Side-chain swaps in an antibody Fv against a GrpB family protein

The site on this GrpB family protein posed a mixed chemical problem. Its helical part offered small and nonpolar side chains, while an adjoining loop presented backbone groups and an aspartate. An antibody had to cover the first without leaving the polar groups of the second short of partners. All structures and binding effects described here were computational predictions, not measurements.

Target sequence: MADQVEIVDYEPAWPAMFTDLGAGLRTALGDVAARIDHIGSTSVPGLAAKPVIDIQISVQSFDPLDAFRMPLEALGFVYRADNPERTKRYFRETPGRRRTHVHVRQLGSFSQQFPLLFRDFLRSHPAAAAEYAAVKRRCAAQFRGDRHGYVEAKDPFVWEIIRRADAWAQHTGWTTGPSDA

Starting Fv: VH: EVQLQESGPSLVKPSQTLSLTCSVTGDSITSGSWSWIRKFPGNKLEYMGYINRDGYIHYHPSLKSRISITRDTSKNQYYLQLNSVTTEDTATYYCARLDYGYWGQGTSVTVSS VL: DIVLTQSPATLSVTPGDSVSLSCRASQSVLAVLHWYQQKSHESPRLLIKYANNLVSGIPSRFSGSGSGTDFTLSINSVETEDFGMYFCQQRVRLPLTFGGGTKLEIK

Here is the predicted structure of the unmutated complex.
Amino acid sequence: MADQVEIVDYEPAWPAMFTDLGAGLRTALGDVAARIDHIGSTSVPGLAAKPVIDIQISVQSFDPLDAFRMPLEALGFVYRADNPERTKRYFRETPGRRRTHVHVRQLGSFSQQFPLLFRDFLRSHPAAAAEYAAVKRRCAAQFRGDRHGYVEAKDPFVWEIIRRADAWAQHTGWTTGPSDA
Amino acid sequence: EVQLQESGPSLVKPSQTLSLTCSVTGDSITSGSWSWIRKFPGNKLEYMGYINRDGYIHYHPSLKSRISITRDTSKNQYYLQLNSVTTEDTATYYCARLDYGYWGQGTSVTVSS
Amino acid sequence: DIVLTQSPATLSVTPGDSVSLSCRASQSVLAVLHWYQQKSHESPRLLIKYANNLVSGIPSRFSGSGSGTDFTLSINSVETEDFGMYFCQQRVRLPLTFGGGTKLEIK
Repeated sequence: MADQVEIVDYEPAWPAMFTDLGAGLRTALGDVAARIDHIGSTSVPGLAAKPVIDIQISVQSFDPLDAFRMPLEALGFVYRADNPERTKRYFRETPGRRRTHVHVRQLGSFSQQFPLLFRDFLRSHPAAAAEYAAVKRRCAAQFRGDRHGYVEAKDPFVWEIIRRADAWAQHTGWTTGPSDA
Repeated sequence: EVQLQESGPSLVKPSQTLSLTCSVTGDSITSGSWSWIRKFPGNKLEYMGYINRDGYIHYHPSLKSRISITRDTSKNQYYLQLNSVTTEDTATYYCARLDYGYWGQGTSVTVSS
Repeated sequence: DIVLTQSPATLSVTPGDSVSLSCRASQSVLAVLHWYQQKSHESPRLLIKYANNLVSGIPSRFSGSGSGTDFTLSINSVETEDFGMYFCQQRVRLPLTFGGGTKLEIK
């Protein structure tokens, strides 16, 4: 399918959708999942976003792959072995189901901490979240049907947000909270 | 290499509290989730609850009002308490690390006057 | 709670026969269903994970199939050590639940 970029207003039902998905994931994965977290823009109340539930599963190791691949595939998620980002293992929803992106990352890695810090900063800073929403809408309008161009166009602002989030973390002593699921 | 061993009384009177201990060797009980399961006469298995690595606990809803699962990480043990027992609680009780299929040998508990 | 119904309750066979054991769920468990064997005076032994994944060390005469609500454990050419109880277990939703079991017995 073509990768259309559509930014919609915040949907209050998104947290409940994550809660339901997260409970099933926790039950099936058990201890393999050190954490199960709602990440990405749908995890930030009030933030306009692509209507995608992004879930991060933090694991101790990618090896053996089947420790998390088997339960995820048994739940109907589709493994995307072709994804080039080697700091995660990527799964998508069953075809025809609500868009759900599952990112398996190694506990304690930068890649695993980044989405949590980003989310927590935006949750605490509504003005920053509003700026990010505006940037996303502008990029989506400019790069309609061009997912790569959309991602590249918003990247400088994402890095700006991360620099602010890191400064905030240094000031407040931010650490990850409890696992969401 | 991981071994689980149940211990406790084999006979408990109705209305009393059943208390069992699971002793774990070969791994730390803070490394994962540890369950209690029982098998009734007639071979019916019932999941009772678990305690996870962080100390979070889930109880089977039918037992929630009278079950308690706790642990002592310094002894590498976890515990089951079941209050107000009746003859219907007569069963073989197992501790288990379900993710890996490791079970204790089971301990038979009879609830009788 | 998700109810798992196993049938038949008892299956009497001769060594060498091939058998199928059924597990039916009251609602979909997707493919998150496990099979256990329990012989007399022993603890349950995990045979199959996630409907059809044979556990390391389990003989290849065991296999599993199914998804959703209907699941089958198959044993090709039953051997004398296979007699005992077989249980299915779902792990898609708390509380975890087990089936009522199928007794596989000689003759």

Residues were numbered sequentially along each chain, not by an antibody scheme. In the starting model, heavy Ser33, Arg53, Arg97 and Asp99 gathered around target Asp31 in the loop. The light chain lay across the helical surface, contacting target Thr27, Ala28, Met70, Pro71, Ala74 and Leu75. Each candidate was made from, and compared with, the best design so far, called the parent sequence.

From what the model said, light V92Y likely diminished binding greatly. Light Val92, in CDR-L3, had only grazed target Gly24, Thr27 and Leu75. With tyrosine there, the Fv could not be placed reliably, so there were no new contacts to inspect, and the faint old ones did not explain so large a loss. The swap was dropped.

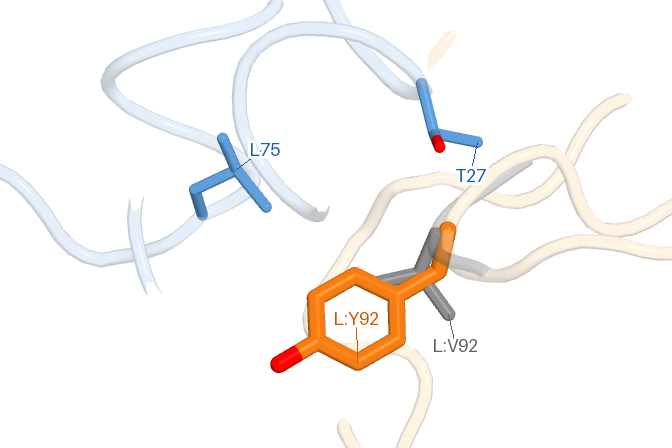
Light V92Y laid onto the parent's pose near target Thr27 and Leu75, with the old side chain gray, the new one orange and target residues blue. Only one of the repeated predictions is pictured each time, with dashes for its possible hydrogen bonds; a bond that most other predictions lack is treated as absent in the text.

Heavy R53A + heavy Y56N + light Y50E was a large predicted loss for binding. Heavy Arg53 had hydrogen-bonded to the backbone of target Asp31, while heavy Tyr56 had made no lasting contact. Light Tyr50 had bonded to the backbone of target Ala28 and rested against Met70, Pro71 and Ala74. A carboxylate would plausibly suit that nonpolar patch poorly, but no dependable complex emerged and no single swap could be blamed. The parent sequence stayed.

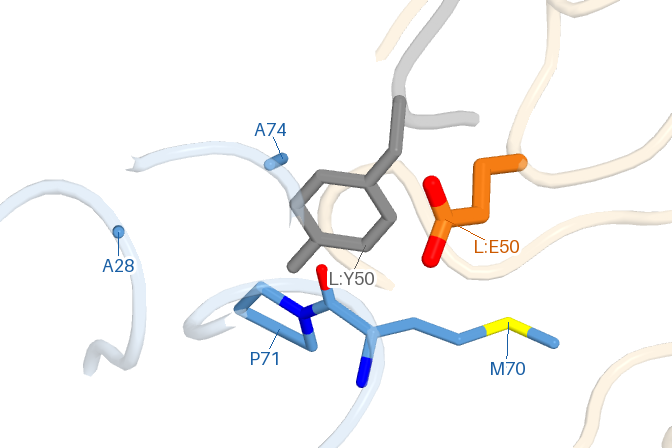
Light Y50E with target Ala28, Met70, Pro71 and Ala74.

The likely effect of light V92E, as computed, was that binding got much weaker. Valine's faint contact with target Gly24, Thr27 and Leu75 gave way to a model with no trustworthy arrangement. None of those residues could offer glutamate a countercharge, which may have contributed. The candidate was discarded.

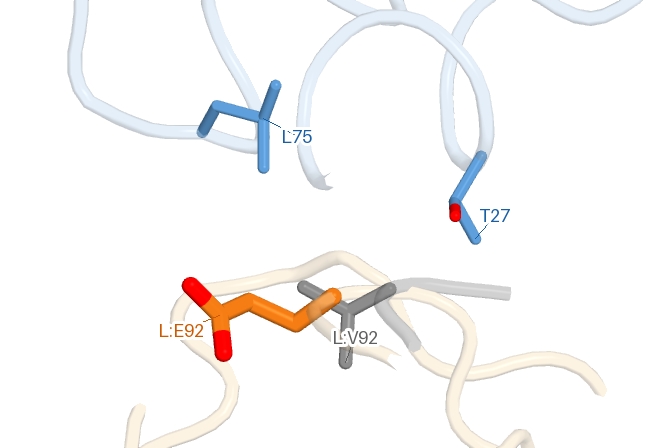
Light V92E with target Thr27 and Leu75.

On the matter of light L94F, predicted binding was essentially unaffected. Leucine at this CDR-L3 position had sat against target Thr27, whereas phenylalanine only brushed it. The larger ring bought no extra packing, and the looser contact apparently cost little. Leucine was retained.

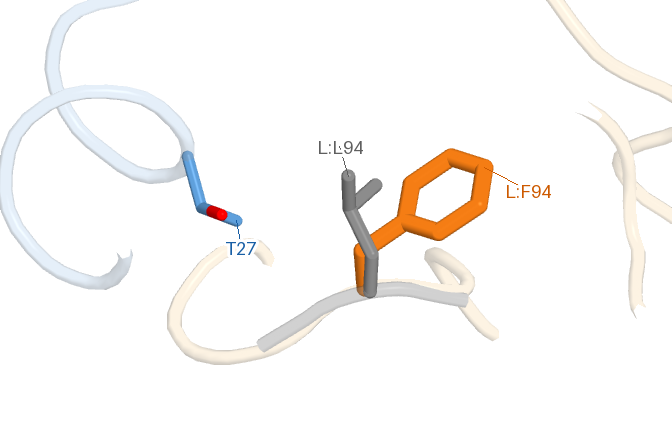
Light L94F with target Thr27.

With light V92N, modeled binding deteriorated sharply relative to the parent sequence. Asparagine is close to valine in size but polar, and its amide may have been a poor match for the surface around target Thr27 and Leu75. The complex was too uncertain to check this, and the swap was not kept.

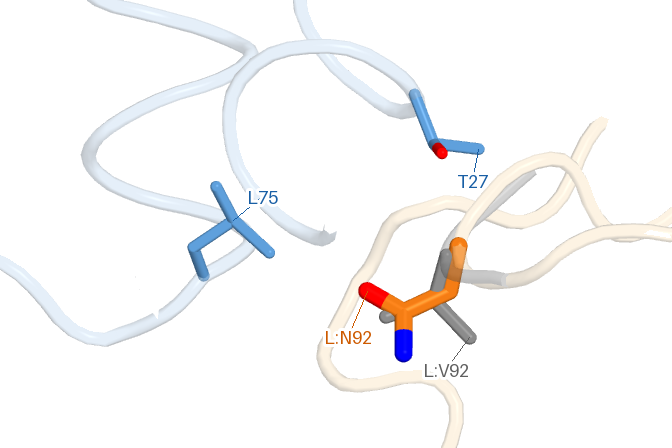
Light V92N laid onto the parent's pose, with target Thr27 and Leu75.

The next candidate modeled was heavy S33V, and it appeared to impair binding severely. Heavy Ser33, in CDR-H1, had hydrogen-bonded to target Asp31 through both backbone and side chain. Valine removed the hydroxyl and put a branched, nonpolar group in its place, and either change could have disturbed the fit against the loop. No reliable pose was found, and the parent sequence stood.

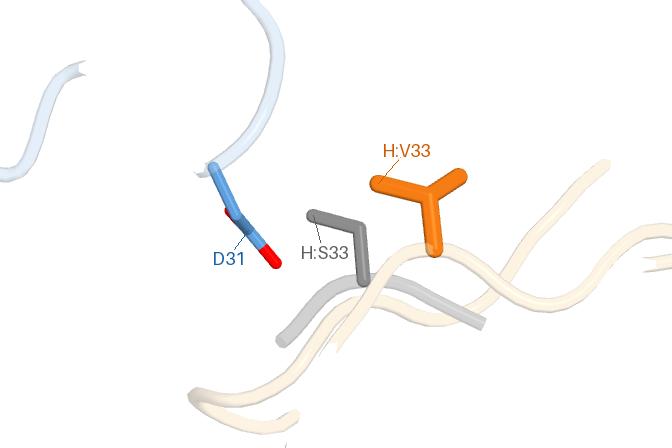
Heavy S33V with target Asp31.

According to the model, light V92A likely diminished binding by a wide margin. Alanine added neither charge nor bulk, yet the Fv again had no convincing placement. This suggested that valine's nonpolar volume mattered more than its glancing contacts with target Gly24, Thr27 and Leu75 implied, perhaps by supporting CDR-L3. The swap was set aside.

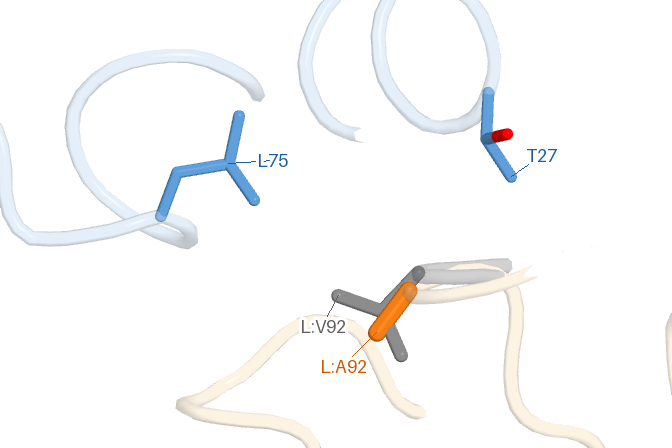
Light V92A with target Thr27 and Leu75.

Heavy I57T + light R91L + light R93K was a major loss for computed binding. Heavy Ile57 had not consistently reached the target, and light Arg93 had only skimmed target Thr27. Light Arg91 had lain against Thr27 and hydrogen-bonded to its backbone, and had also made a main-chain bond with target Ala28. Leucine's side chain cannot donate a hydrogen bond, which offered a possible cause, but the swaps were not separated and the pose was unresolved. None was carried forward.

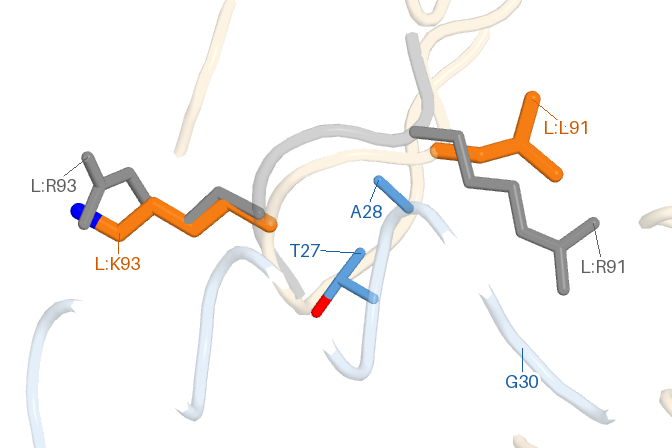
Light R91L + light R93K laid onto the parent's pose, with target Thr27, Ala28 and Gly30.

The expected effect of heavy S31R + S33E + N52R was that binding got stronger. Heavy positions 31 and 52 had made no stable contact before. Now heavy Arg31 grazed target Asp31, and heavy Arg52, in CDR-H2, lay against target Arg26 despite their like charges. Heavy Glu33 gave up serine's bonds to Asp31 and settled against target Gly30.

The neighbors shifted too. Target Asp31 gained a hydrogen bond from the backbone of heavy Gly32, along with packing and a salt bridge from heavy Arg53, but lost its salt bridge to heavy Arg97 and its backbone bond to heavy Asp99. Light Tyr50 lost its bond to target Ala28. Broader coverage of the loop and adjoining helix may have outweighed these losses, though no one swap could be credited. This candidate became the parent sequence.

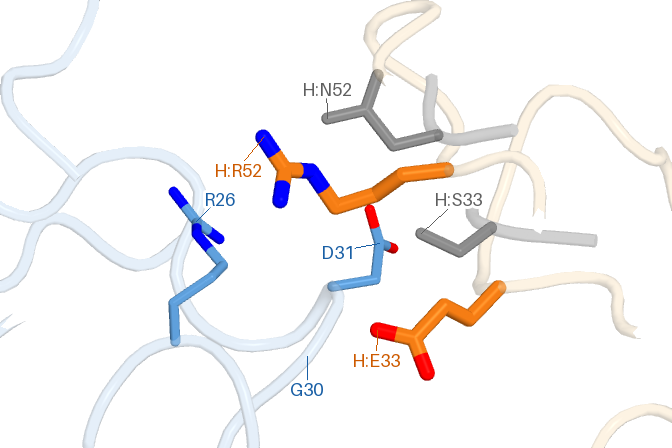
Heavy S33E + N52R with target Arg26, Gly30 and Asp31.

As for heavy E33L, predicted binding suffered. Leucine rested on target Gly30 as glutamate had, but light Arg91 lost its packing and hydrogen bond with target Thr27. The cost may therefore have come from a shift elsewhere in the interface. Together with the earlier valine, this suggested that heavy position 33 preferred a polar side chain. Glutamate stayed.

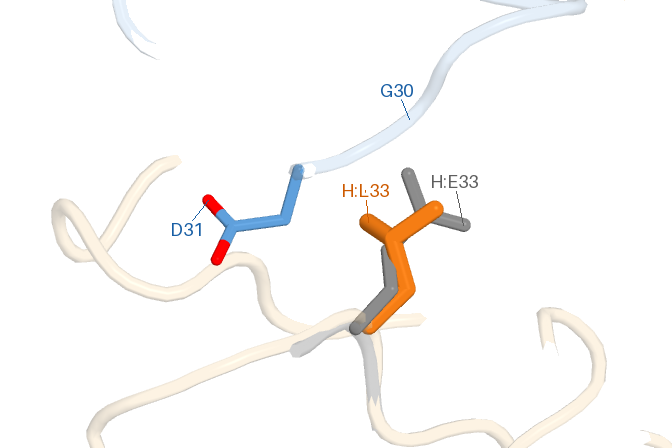
Heavy E33L with target Gly30 and Asp31.

For heavy R53G + light V92L + light L96Y, computed binding deteriorated greatly against the parent sequence. Glycine removed the heavy Arg53 side chain, which had packed against target Asp31 and formed a salt bridge with it. Light Val92 and Leu96 had made only marginal contacts around target Thr27. Losing the charge pair was a reasonable suspect, but without a credible pose it could not be separated from the added bulk in CDR-L3. All three swaps were dropped.

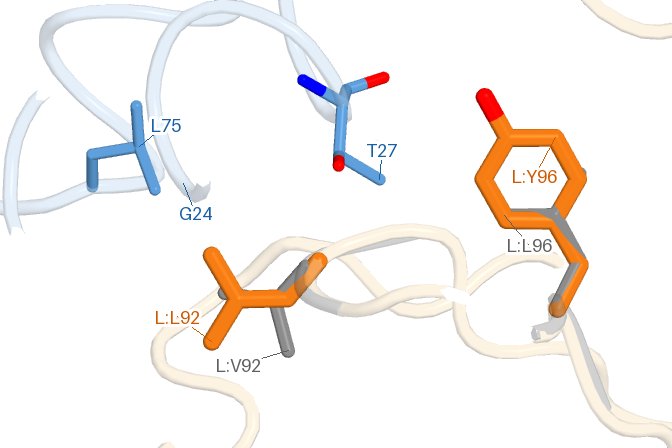
Light V92L + L96Y laid onto the parent's pose, with target Gly24, Thr27 and Leu75.

Light V92Y was then modeled on the current parent sequence, and it appeared to enhance binding. Where valine had barely reached the surface, tyrosine packed against target Gly24 and Leu75, plausibly because glycine leaves room for a flat ring against a helix. Next door, light Arg93 gained a salt bridge with target Asp20 and a hydrogen bond to its backbone. The same swap had fared very badly in the starting Fv, which differed only at heavy positions 31, 33 and 52. Its value thus depended on the other chain, perhaps through how the Fv was seated. Tyrosine was carried forward.

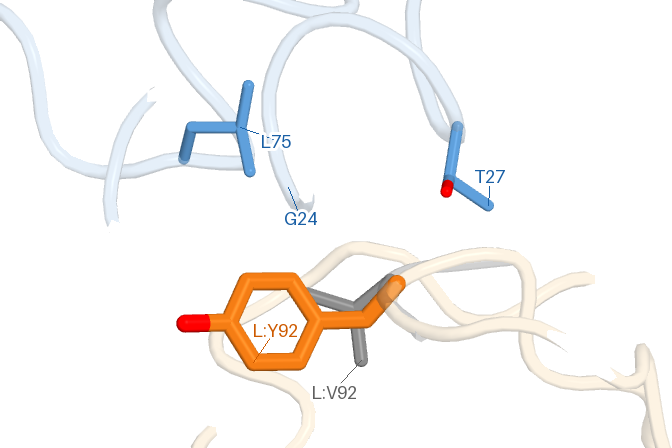
Light V92Y with target Gly24, Thr27 and Leu75.

From what the model said, heavy D99T likely enhanced binding. Heavy Asp99, in CDR-H3, had no persistent contact in the parent sequence, and in the starting model it had sat near the like charge of target Asp31. Threonine fitted against target Gly30 and Asp31 and hydrogen-bonded to the Asp31 backbone, probably because a small, neutral side chain could approach without repulsion. Heavy Glu33 gained packing and a backbone hydrogen bond with Asp31, while heavy Gly32 lost its bond there. Heavy Arg53 exchanged its packing and salt bridge at Asp31 for contact with target Ala34. The swap joined the parent sequence.

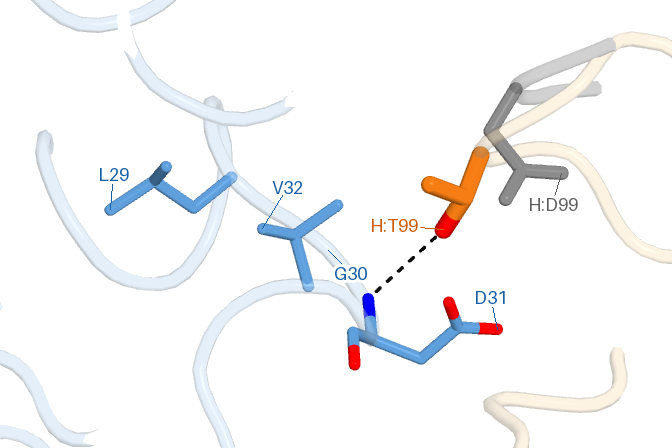
Heavy D99T with target Leu29, Gly30, Asp31 and Val32.

Light L30R was roughly binding-neutral in the prediction. Leucine at this CDR-L1 position had leaned on target Leu75. Arginine kept that contact and added a hydrogen bond to the Leu75 backbone, but brought its positive charge near the target's own Arg97. The bond and the repulsion may have canceled out, and leucine was kept.

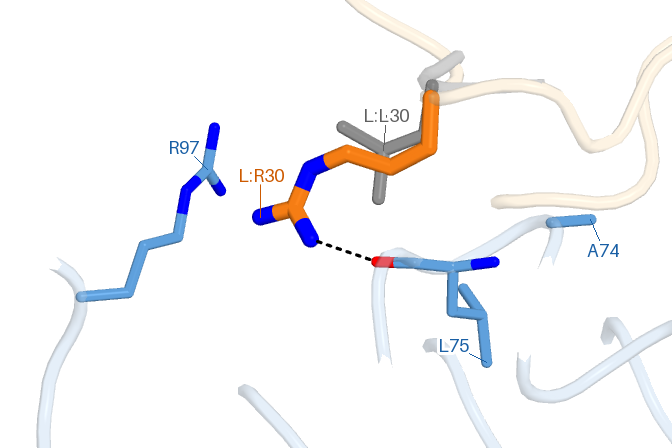
Light L30R with target Ala74, Leu75 and Arg97.

The best design overall carried heavy S31R + S33E + N52R + D99T and light V92Y. Its predicted binding was far better than that of the starting Fv, and its interface was modeled with confidence.

Final Fv: VH: EVQLQESGPSLVKPSQTLSLTCSVTGDSITRGEWSWIRKFPGNKLEYMGYIRRDGYIHYHPSLKSRISITRDTSKNQYYLQLNSVTTEDTATYYCARLTYGYWGQGTSVTVSS VL: DIVLTQSPATLSVTPGDSVSLSCRASQSVLAVLHWYQQKSHESPRLLIKYANNLVSGIPSRFSGSGSGTDFTLSINSVETEDFGMYFCQQRYRLPLTFGGGTKLEIK

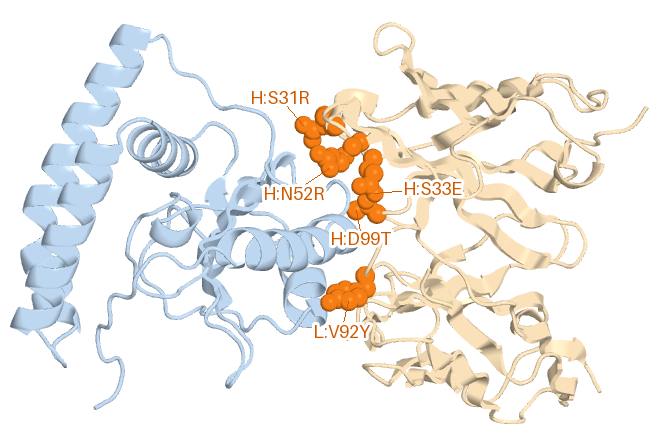
The whole final complex, with the target pale blue, the binder pale orange and side chains that differ from the start as orange spheres.

At the loop, the predictions favored surrounding target Asp31 with hydrogen-bonding groups and positive charge. In the final model, heavy Arg97 again formed a salt bridge with it, heavy Tyr100 and the backbone of heavy Glu33 hydrogen-bonded to it, and heavy Arg53 and Thr99 held its backbone, with Arg53 also reaching target Gln60. Neutral threonine was preferred to aspartate at heavy 99, and polar side chains to aliphatic ones at heavy 33. The arginines at heavy 31 and 52 were supported only as a group with Glu33.

On the helical surface, the favored design used aromatic and aliphatic packing: light Tyr50 over target Met70, Pro71 and Ala74, light Leu30, Ala31 and Val32 around Ala74 and Leu75, and light Tyr92 over Gly24 and Leu75. Light Arg91 bonded to the target backbone, and light Arg93 paired with target Asp20. Light positions 30 and 94 each tolerated the one alternative tried. The predictions argued against acidic, small polar or shortened side chains at light 92, and against the combinations that removed heavy Arg53, light Tyr50 or light Arg91. They favored tyrosine at light 92 only once the heavy-chain swaps at 31, 33 and 52 were in place.